Reading a thioredoxin interface through swaps in a minibinder

The target is a thioredoxin from the Pezizomycotina fungi, one of a family of small proteins that reduce disulfide bonds. The site lies around its active-site cysteines and the neighbouring loops.

Target sequence: MASSGVHNLQAHNSKADFDSARAETGTLMVVDFFATWCGPCKAIAPQVVKMSSTYPSARFYKIDVDEVPEVAQELSIRAMPTFVLFKDGQEVATVVGANPTALEAAIKQHV

Starting binder, a helical protein of 71 residues: DEESEEEDRRFERNFRLFANSVDEYFEKGLITPEIIELFLEYLRENFPRLARRPEQLRESRRLRDRLRRAQ

This is the structural model for those sequences.
């Protein structure tokens, strides 16, 4: 049975899983870097879920920076939330902060 | 020991990320009591030894004072 309410946003908890997802070609990958202590991260999450439904050709992931610190360090994540967009394994955009307008604009540009 | 050193590193990573984020929230006028208190609660629950240290208690007071001054 599919998990209700989580179909379009998934968290990867290991570097190996992240590297595999990033290597997939042909579609935009949107990564939400969050922390459980981050109020603004929680506040924007419902809007990110809506975006995952609006842009079904894009792949949406979230990463808890405390659970997978090596990925956050590799990408130089310094503030929460941060969204990093990948296409064909390459970083194409970064949106720092809980700014849904900027995030959606970046997604539209790269889908 | 090794377990204590890993706990210290994890604490420092989270605190640095929070501090950077809070500076941005203050700068943009987005800071709220919930933001500060969620982080301090997280520290108390996940790092009780480190959260009780005098230097951490002073830092927690500074954060709350900074919020009070900004409101």
């Amino acid at each position: 049975m599919a998990s209700s309410g989580v179909h379009n946003l998934q968290a990867h908890n290991s570097k190996a899983d992240f590297d595999s997802a990033r290597a997939e070609t042909g579609t935009l990958m949107v990564v939400d870097f969050f922390a459980t202590w981050c109020g603004p991260c929680k506040a924007i999450a419902p809007q990110v879920v809506k975006m995952s439904s609006t842009y079904p050709s894009a792949r949406f992931y979230k990463i808890d920076v405390d659970e997978v610190p090596e990925v956050a360090q590799e990408l130089s994540i310094r503030a929460m939330p941060t969204f990093v967009l990948f296409k064909d394994g390459q970083e194409v955009a970064t949106v720092v902060g809980a700014n849904p307008t900027a995030l959606e604009a970046a997604i539209k540009q790269h889908v | 020991d090794e377990e204590s050193e890993e706990e210290d590193r994890r604490f420092e990573r989270n605190f640095r990320l929070f501090a950077n984020s809070v500076d941005e929230y203050f700068e943009k006028g987005l800071i709220t009591p919930e933001i500060i208190e969620l982080f301090l609660e997280y520290l108390r629950e996940n790092f009780p030894r480190l959260a009780r240290r005098p230097e951490q208690l002073r830092e927690s007071r500074r954060l709350r004072d900074r919020l009070r001054r900004a409101q």

All structures and binding outcomes here come from computer prediction, and none has been measured experimentally. Each mutant is made from, and compared with, the best design so far, called the template. Target residues are labelled as such; all others belong to the binder.

At the outset, the binder's first helix runs past target Trp37 and Asp66 and along the loop from target Arg78 to Met80. Its second helix touches target Trp37, Pro40 and Asp66.

What happens when N14V and K28E are made in the first helix? Predicted affinity is much lower. Asn14 hydrogen-bonds to target Trp37 and Asp66, whereas valine has no polar group and only rests against the tryptophan. The salt bridge from Arg10 to target Asp66 also disappears. Lys28 merely grazes target Val96, and Glu28 makes no lasting contact. The lost polar bonds are the likelier cause, though the swaps are not tested separately.

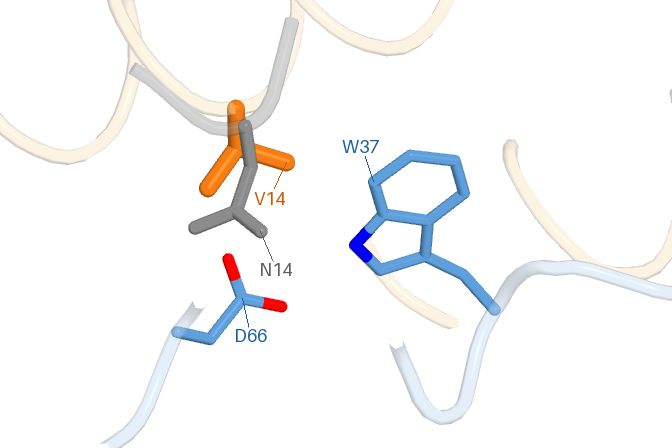
N14V beside target Trp37 and Asp66, with the old side chain gray, the new one orange and target residues blue, as in all the close-ups. Only one of the repeated predictions is pictured each time, with dashes for its possible hydrogen bonds; the text follows the consensus of the predictions, so the two can differ.

How does the same helix take R10H with F18I? This mutant ranks far lower, and its position on the target becomes uncertain. In the template, Arg10 pairs with target Asp66 and Phe18 lies against target Trp37. Histidine is shorter than arginine and mostly uncharged, while isoleucine lacks an aromatic face, so either swap could weaken the hold.

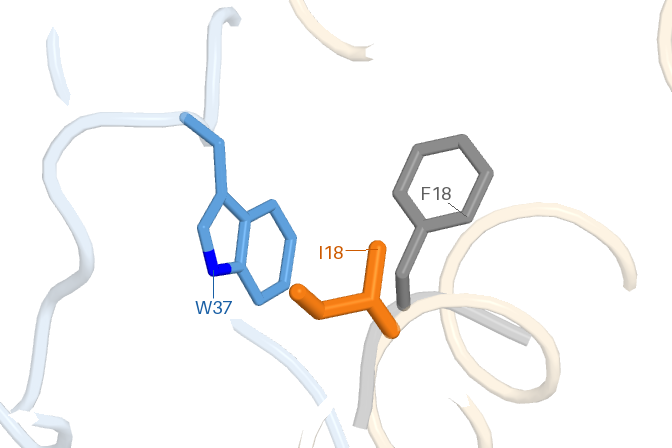
F18I near target Trp37, with the mutant laid onto the template's pose.

What about N20Y in the first helix and Y42K in the second? The pair is predicted to be severely damaging, with no reliable bound arrangement. Asn20 donates a hydrogen bond to the backbone of target Arg78, which a bulky tyrosine may be unable to reproduce. Lysine, meanwhile, removes the Tyr42 ring that touches target Trp37 and bonds through its hydroxyl to target Asp66.

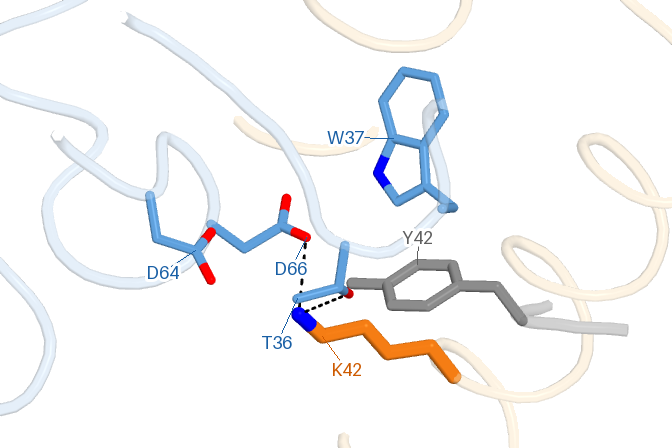
Y42K near target Thr36, Trp37, Asp64 and Asp66.

What does Y42N do on its own? Predicted affinity is higher, and this mutant becomes the template. Asn42 trades the tyrosine's contacts for hydrogen bonds to the backbone of target Trp37 and Gly39, suggesting that a short amide suits the edge of this loop. The first helix also adjusts: Glu24 meets target Ala79 and Tyr25 meets target Gly97, while Arg13 leaves target Pro69.

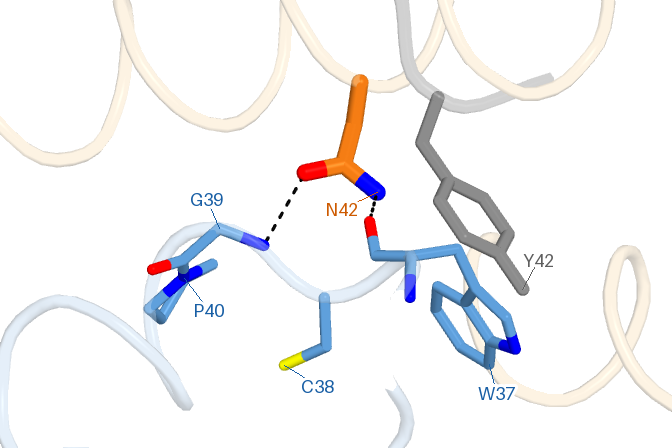
Y42N beside target Trp37, Cys38, Gly39 and Pro40, with the old binder laid onto the new pose.

Next come F18Y, I35R and N42K; how do they fare together? They rank far below the template, and no binding mode is predicted with confidence. Lysine removes the amide that bonds to the target backbone, arginine puts a charge where Ile35 touches the nonpolar ring of target Pro40, and Tyr18 adds a hydroxyl beside target Trp37. Any of these could contribute.

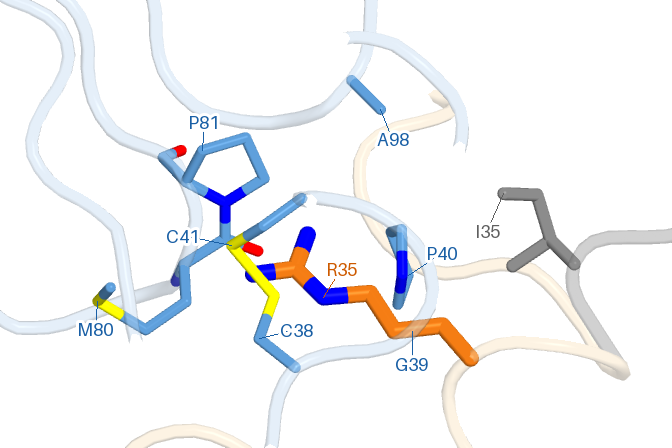
I35R near target Gly39, Pro40, Met80 and Ala98, with the mutant laid onto the template's pose.

What is the effect of N42A alone? It is predicted to be strongly deleterious. Alanine cannot make the side-chain hydrogen bonds of Asn42 to the backbone of target Trp37 and Gly39, and it only brushes the tryptophan. Since nothing else is swapped, this is good evidence that the position needs a side chain able to engage the loop.

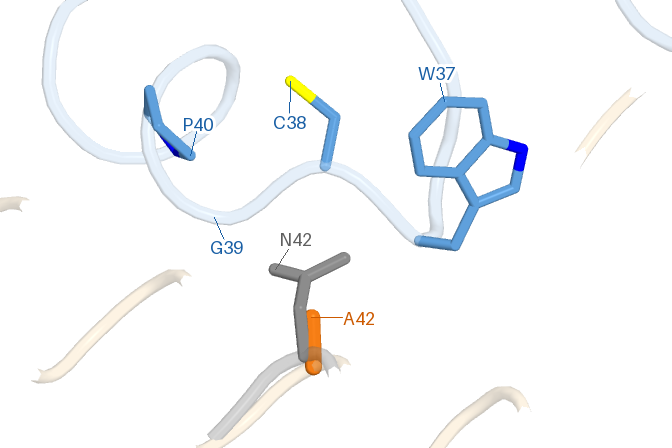
N42A beside target Trp37, Cys38, Gly39 and Pro40.

How does the binder respond to P48E in the second helix and Q56L in the third? The mutant ranks higher, and both swaps are carried forward. Neither position holds a lasting target contact before or after. Elsewhere, Phe11 reaches target Trp37, Arg13 forms a salt bridge with target Asp66 and Asn14 bonds to target Thr36, while Leu17 loses target Trp37 and Arg78. Glutamate and leucine both favor helices and may steady the fold, but the contacts do not settle the cause.

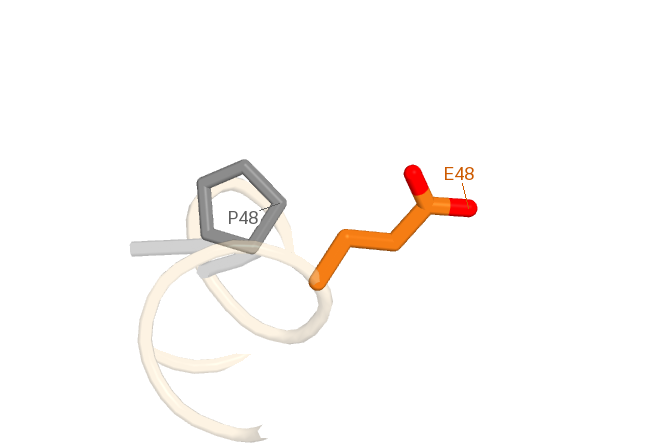
P48E, with the old binder laid onto the new pose and no target residue close enough to draw.

What follows from E24Q and E27K in the first helix? Predicted affinity falls sharply. In this template, both glutamates form salt bridges with target Arg78. Gln24 still lies against target Arg78 and Ala79 but has no charge, and Lys27 brings a positive charge close to the arginine. Turning attraction into repulsion probably explains much of the loss.

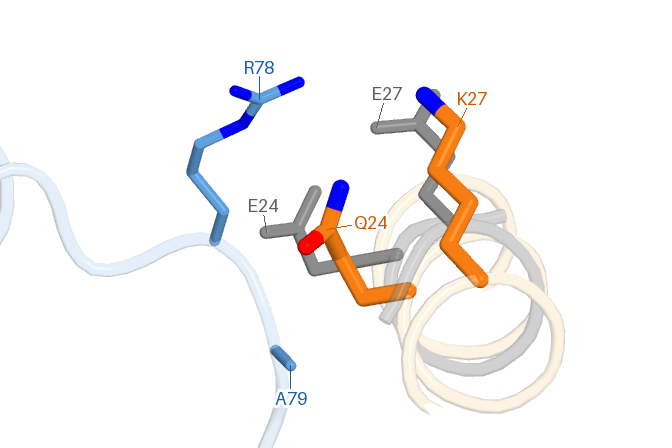
E24Q and E27K beside target Arg78 and Ala79.

Where do R13F and F39W leave the design? They are predicted to be very damaging, and the binder is no longer placed reliably. Phenylalanine cannot keep the salt bridge from Arg13 to target Asp66. Tryptophan may also be too large for the space where Phe39 meets target Pro40, though its share of the effect is unknown.

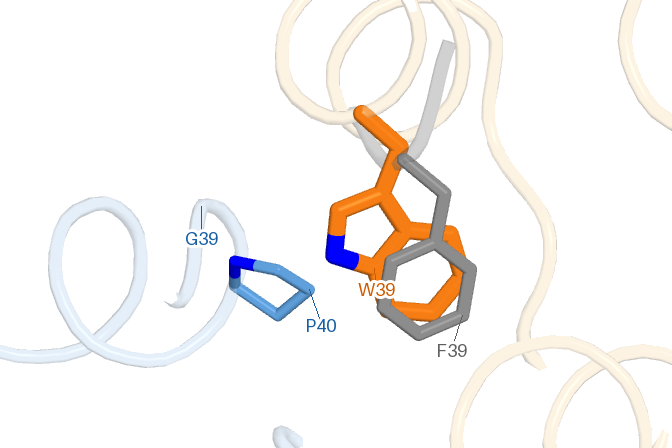
F39W near target Gly39 and Pro40.

What do D8I, N42Y and L50I do in combination? They are predicted to be advantageous, and all three enter the template. The restored Tyr42 lies against target Trp37, without the bond Asn42 makes to the backbone of target Gly39. Position 8 stays off the target, and Ile50 gives up the faint touch of Leu50 on target Trp37. Leu17 regains target Trp37 and Arg78, and Asn20 bonds to the latter's backbone again, while Phe11 and Phe15 leave the tryptophan. Because tyrosine earlier ranked below asparagine, its value may depend on the surrounding sequence, or the gain may come from the other swaps.

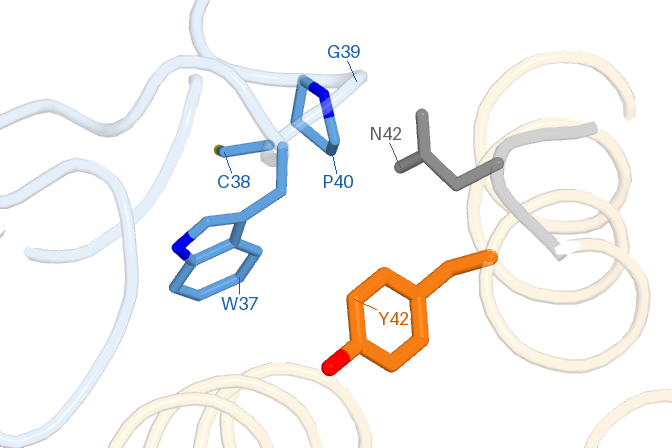
N42Y beside target Trp37, Cys38, Gly39 and Pro40.

How do S21A, Y25F and L38M compare with this template? The mutant ranks much lower and has no dependable pose. The first two swaps each remove a hydroxyl: Ser21 bonds to the backbone of target Met80, and Tyr25 to that of target Met80 and Ala98. Leaving those backbone groups without partners could be costly. Methionine also replaces Leu38, which covers target Gly39 and Pro40.

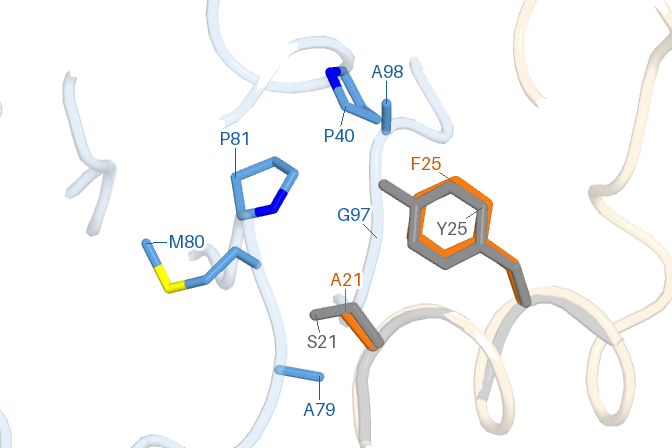
Y25F and S21A near target Pro40, Ala79, Met80 and Ala98, with the mutant laid onto the template's pose.

And if L38M is paired with N14H? Predicted affinity is lower. His14 keeps the hydrogen bond of Asn14 to target Asp66 and adds one to target Trp37. Met38 keeps leucine's contacts with target Gly39 and Pro40 and extends to target Ala43. These contacts do not account for the decline, a reminder that touching more of the target need not improve a design.

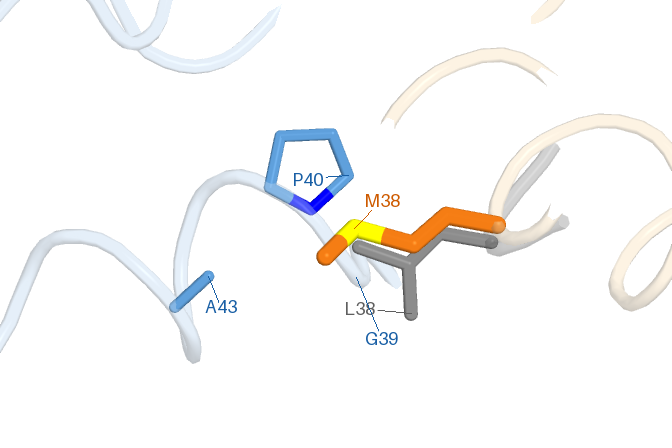
L38M beside target Gly39, Pro40 and Ala43.

What comes of N14Y, L17F and Y25F, all in the first helix? The set is predicted to be highly deleterious, and the binder docks differently. Position 14 moves from target Trp37 and Asp66 to target Arg78 and Ala79, and position 17 from target Trp37 and Arg78 to target Val96. Phe25, unable to make tyrosine's backbone bonds, lies against target Ala43, Ile44, Ala98 and Pro100. Added bulk and lost hydrogen bonds may together dislodge the helix.

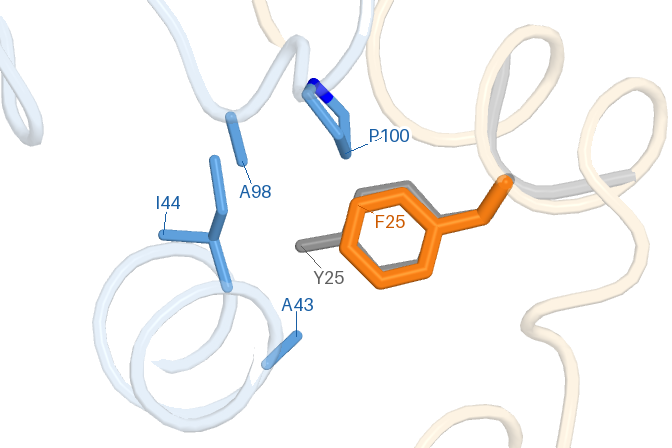
Y25F near target Ala43, Ile44, Ala98 and Pro100, with the old binder laid onto the new pose.

What is the result of K28L with L38H? The pair is predicted to be neutral, so the template is kept. Leu28 touches target Val96 as lysine does, and His38 covers target Gly39 and Pro40 as leucine does. Both positions seem to accept different chemistry if the contact survives, although opposing effects could be cancelling.

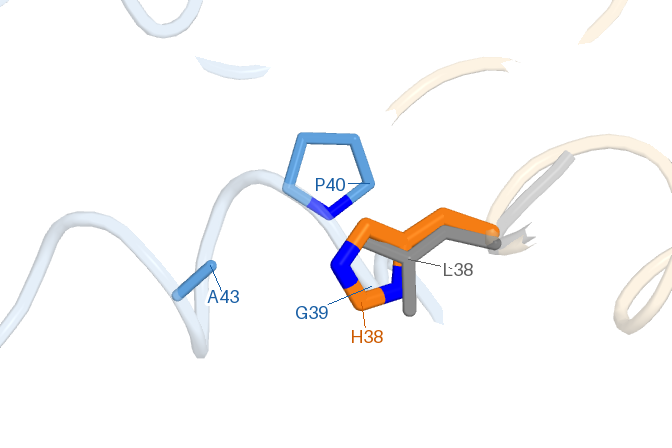
L38H beside target Gly39, Pro40 and Ala43.

How does a mutant with F18I, E24K and F39M perform? It ranks far lower. Ile18 still touches target Trp37 and Met39 still touches target Pro40, but neither offers an aromatic ring. Glu24 rests on target Ala79 and Val96, whereas Lys24 hardly reaches the alanine and adds positive charge in the neighbourhood of target Arg78. Poorer packing and unfavorable charge may both play a part.

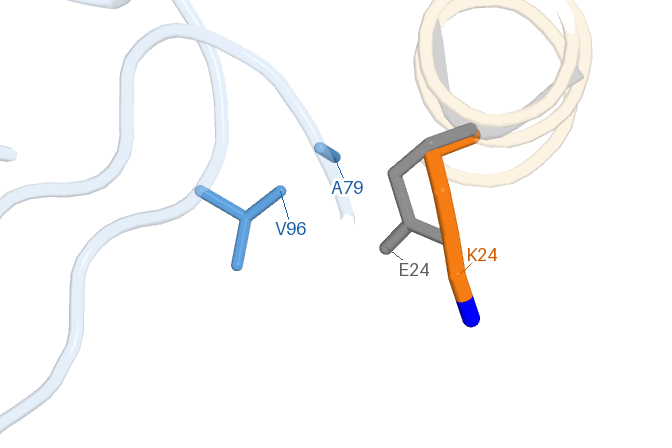
E24K near target Ala79 and Val96.

What happens with S21G and the loop swap L30F? Predicted affinity is much lower, and the docking is uncertain. Ser21 sits against target Ala79 and bonds to the backbone of target Met80; glycine loses that side chain and tends to loosen helices. Phenylalanine may also crowd the spot where Leu30 meets target Gly97 and Asn99.

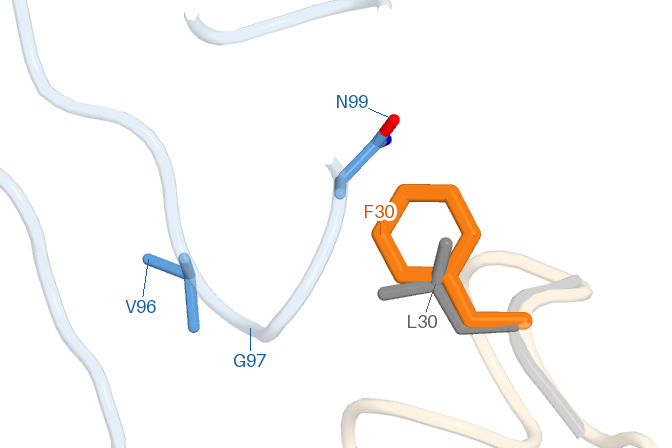
L30F near target Val96, Gly97 and Asn99, with the mutant laid onto the template's pose.

What is the outcome of R10F, S21F and Y25S? They are predicted to be heavily damaging, and the binder shifts. Phe21 loses serine's bond to target Met80 and lies against target Trp37, Cys38 and Pro40. Ser25 keeps none of tyrosine's contacts. Phe10 reaches target Pro69, Glu70 and Gln73, where Arg10 only skims target Asp66, but this apparently cannot make up for losing the backbone bonds.

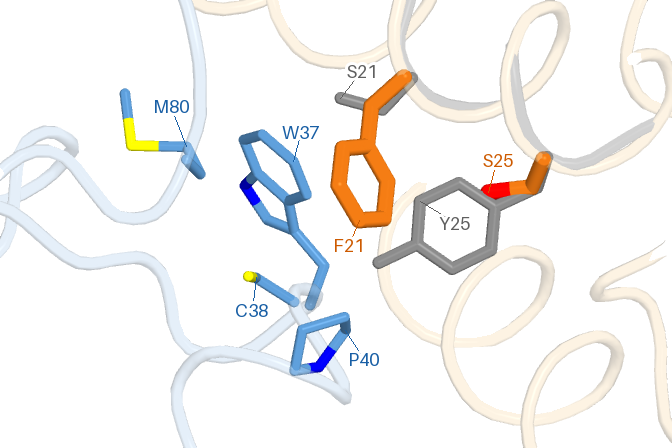
S21F and Y25S near target Trp37, Cys38, Pro40 and Met80, with the old binder laid onto the new pose.

How do Y25M and I35M fare? This mutant ranks far below the template. Met25 keeps contact with target Pro40 and Gly97 but loses tyrosine's bonds to the backbone of target Met80 and Ala98. Met35 touches target Pro40 as isoleucine does, while Leu38 slips off it. Nonpolar contact alone appears insufficient at position 25, though the second swap may contribute.

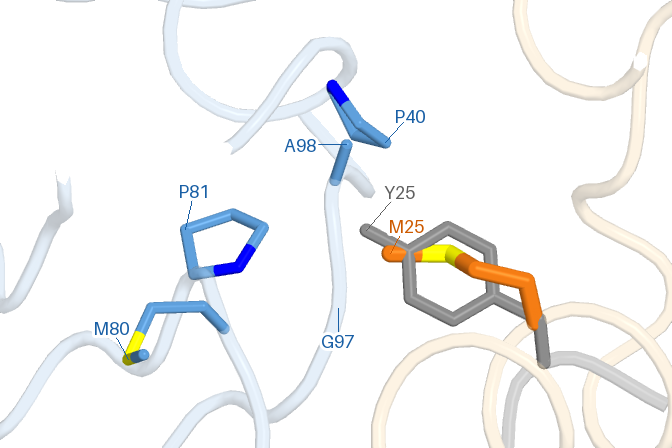
Y25M near target Pro40, Met80, Pro81, Gly97 and Ala98.

The best design overall is the template made with D8I, N42Y and L50I. It ranks far above the start, and its interface is predicted with confidence. With Tyr42 restored, it differs from the start only by D8I, P48E, L50I and Q56L. None of these holds a steady target contact, so their predicted benefit is presumably indirect.

Final sequence: DEESEEEIRRFERNFRLFANSVDEYFEKGLITPEIIELFLEYLRENFERIARRPELLRESRRLRDRLRRAQ

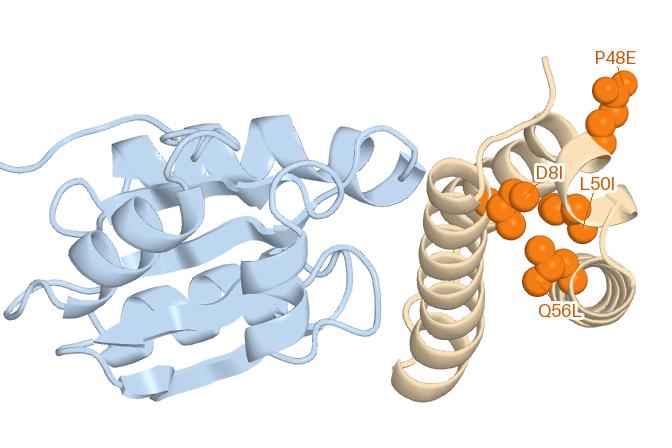
The whole final complex, with the target pale blue, the binder pale orange and side chains that differ from the start as orange spheres.

What does this target want from a binder? The predictions favor hydrogen bonds to its exposed backbone, from a small hydroxyl at Ser21 to target Met80, an aromatic hydroxyl at Tyr25 to target Met80 and Ala98, and an amide at Asn20 to target Arg78. They favor Leu17 and aromatic Phe18 against target Trp37, with compact, polar Asn14 bonding to target Asp66. Position 42 does well with tyrosine or asparagine, depending on context, but poorly with alanine. Ile35 and Phe39 supply nonpolar cover for target Pro40, and Leu30 meets target Gly97 and Asn99, while positions 28 and 38 appear more flexible.

The predictions disfavor removing the hydroxyls at 21 and 25, replacing the acidic residues at 24 and 27 with positive ones near target Arg78, and adding bulk at 14, 17, 21, 30 or 39. Most of these preferences are inferred from mutants with several swaps, so they are firmer as a pattern than for any single position.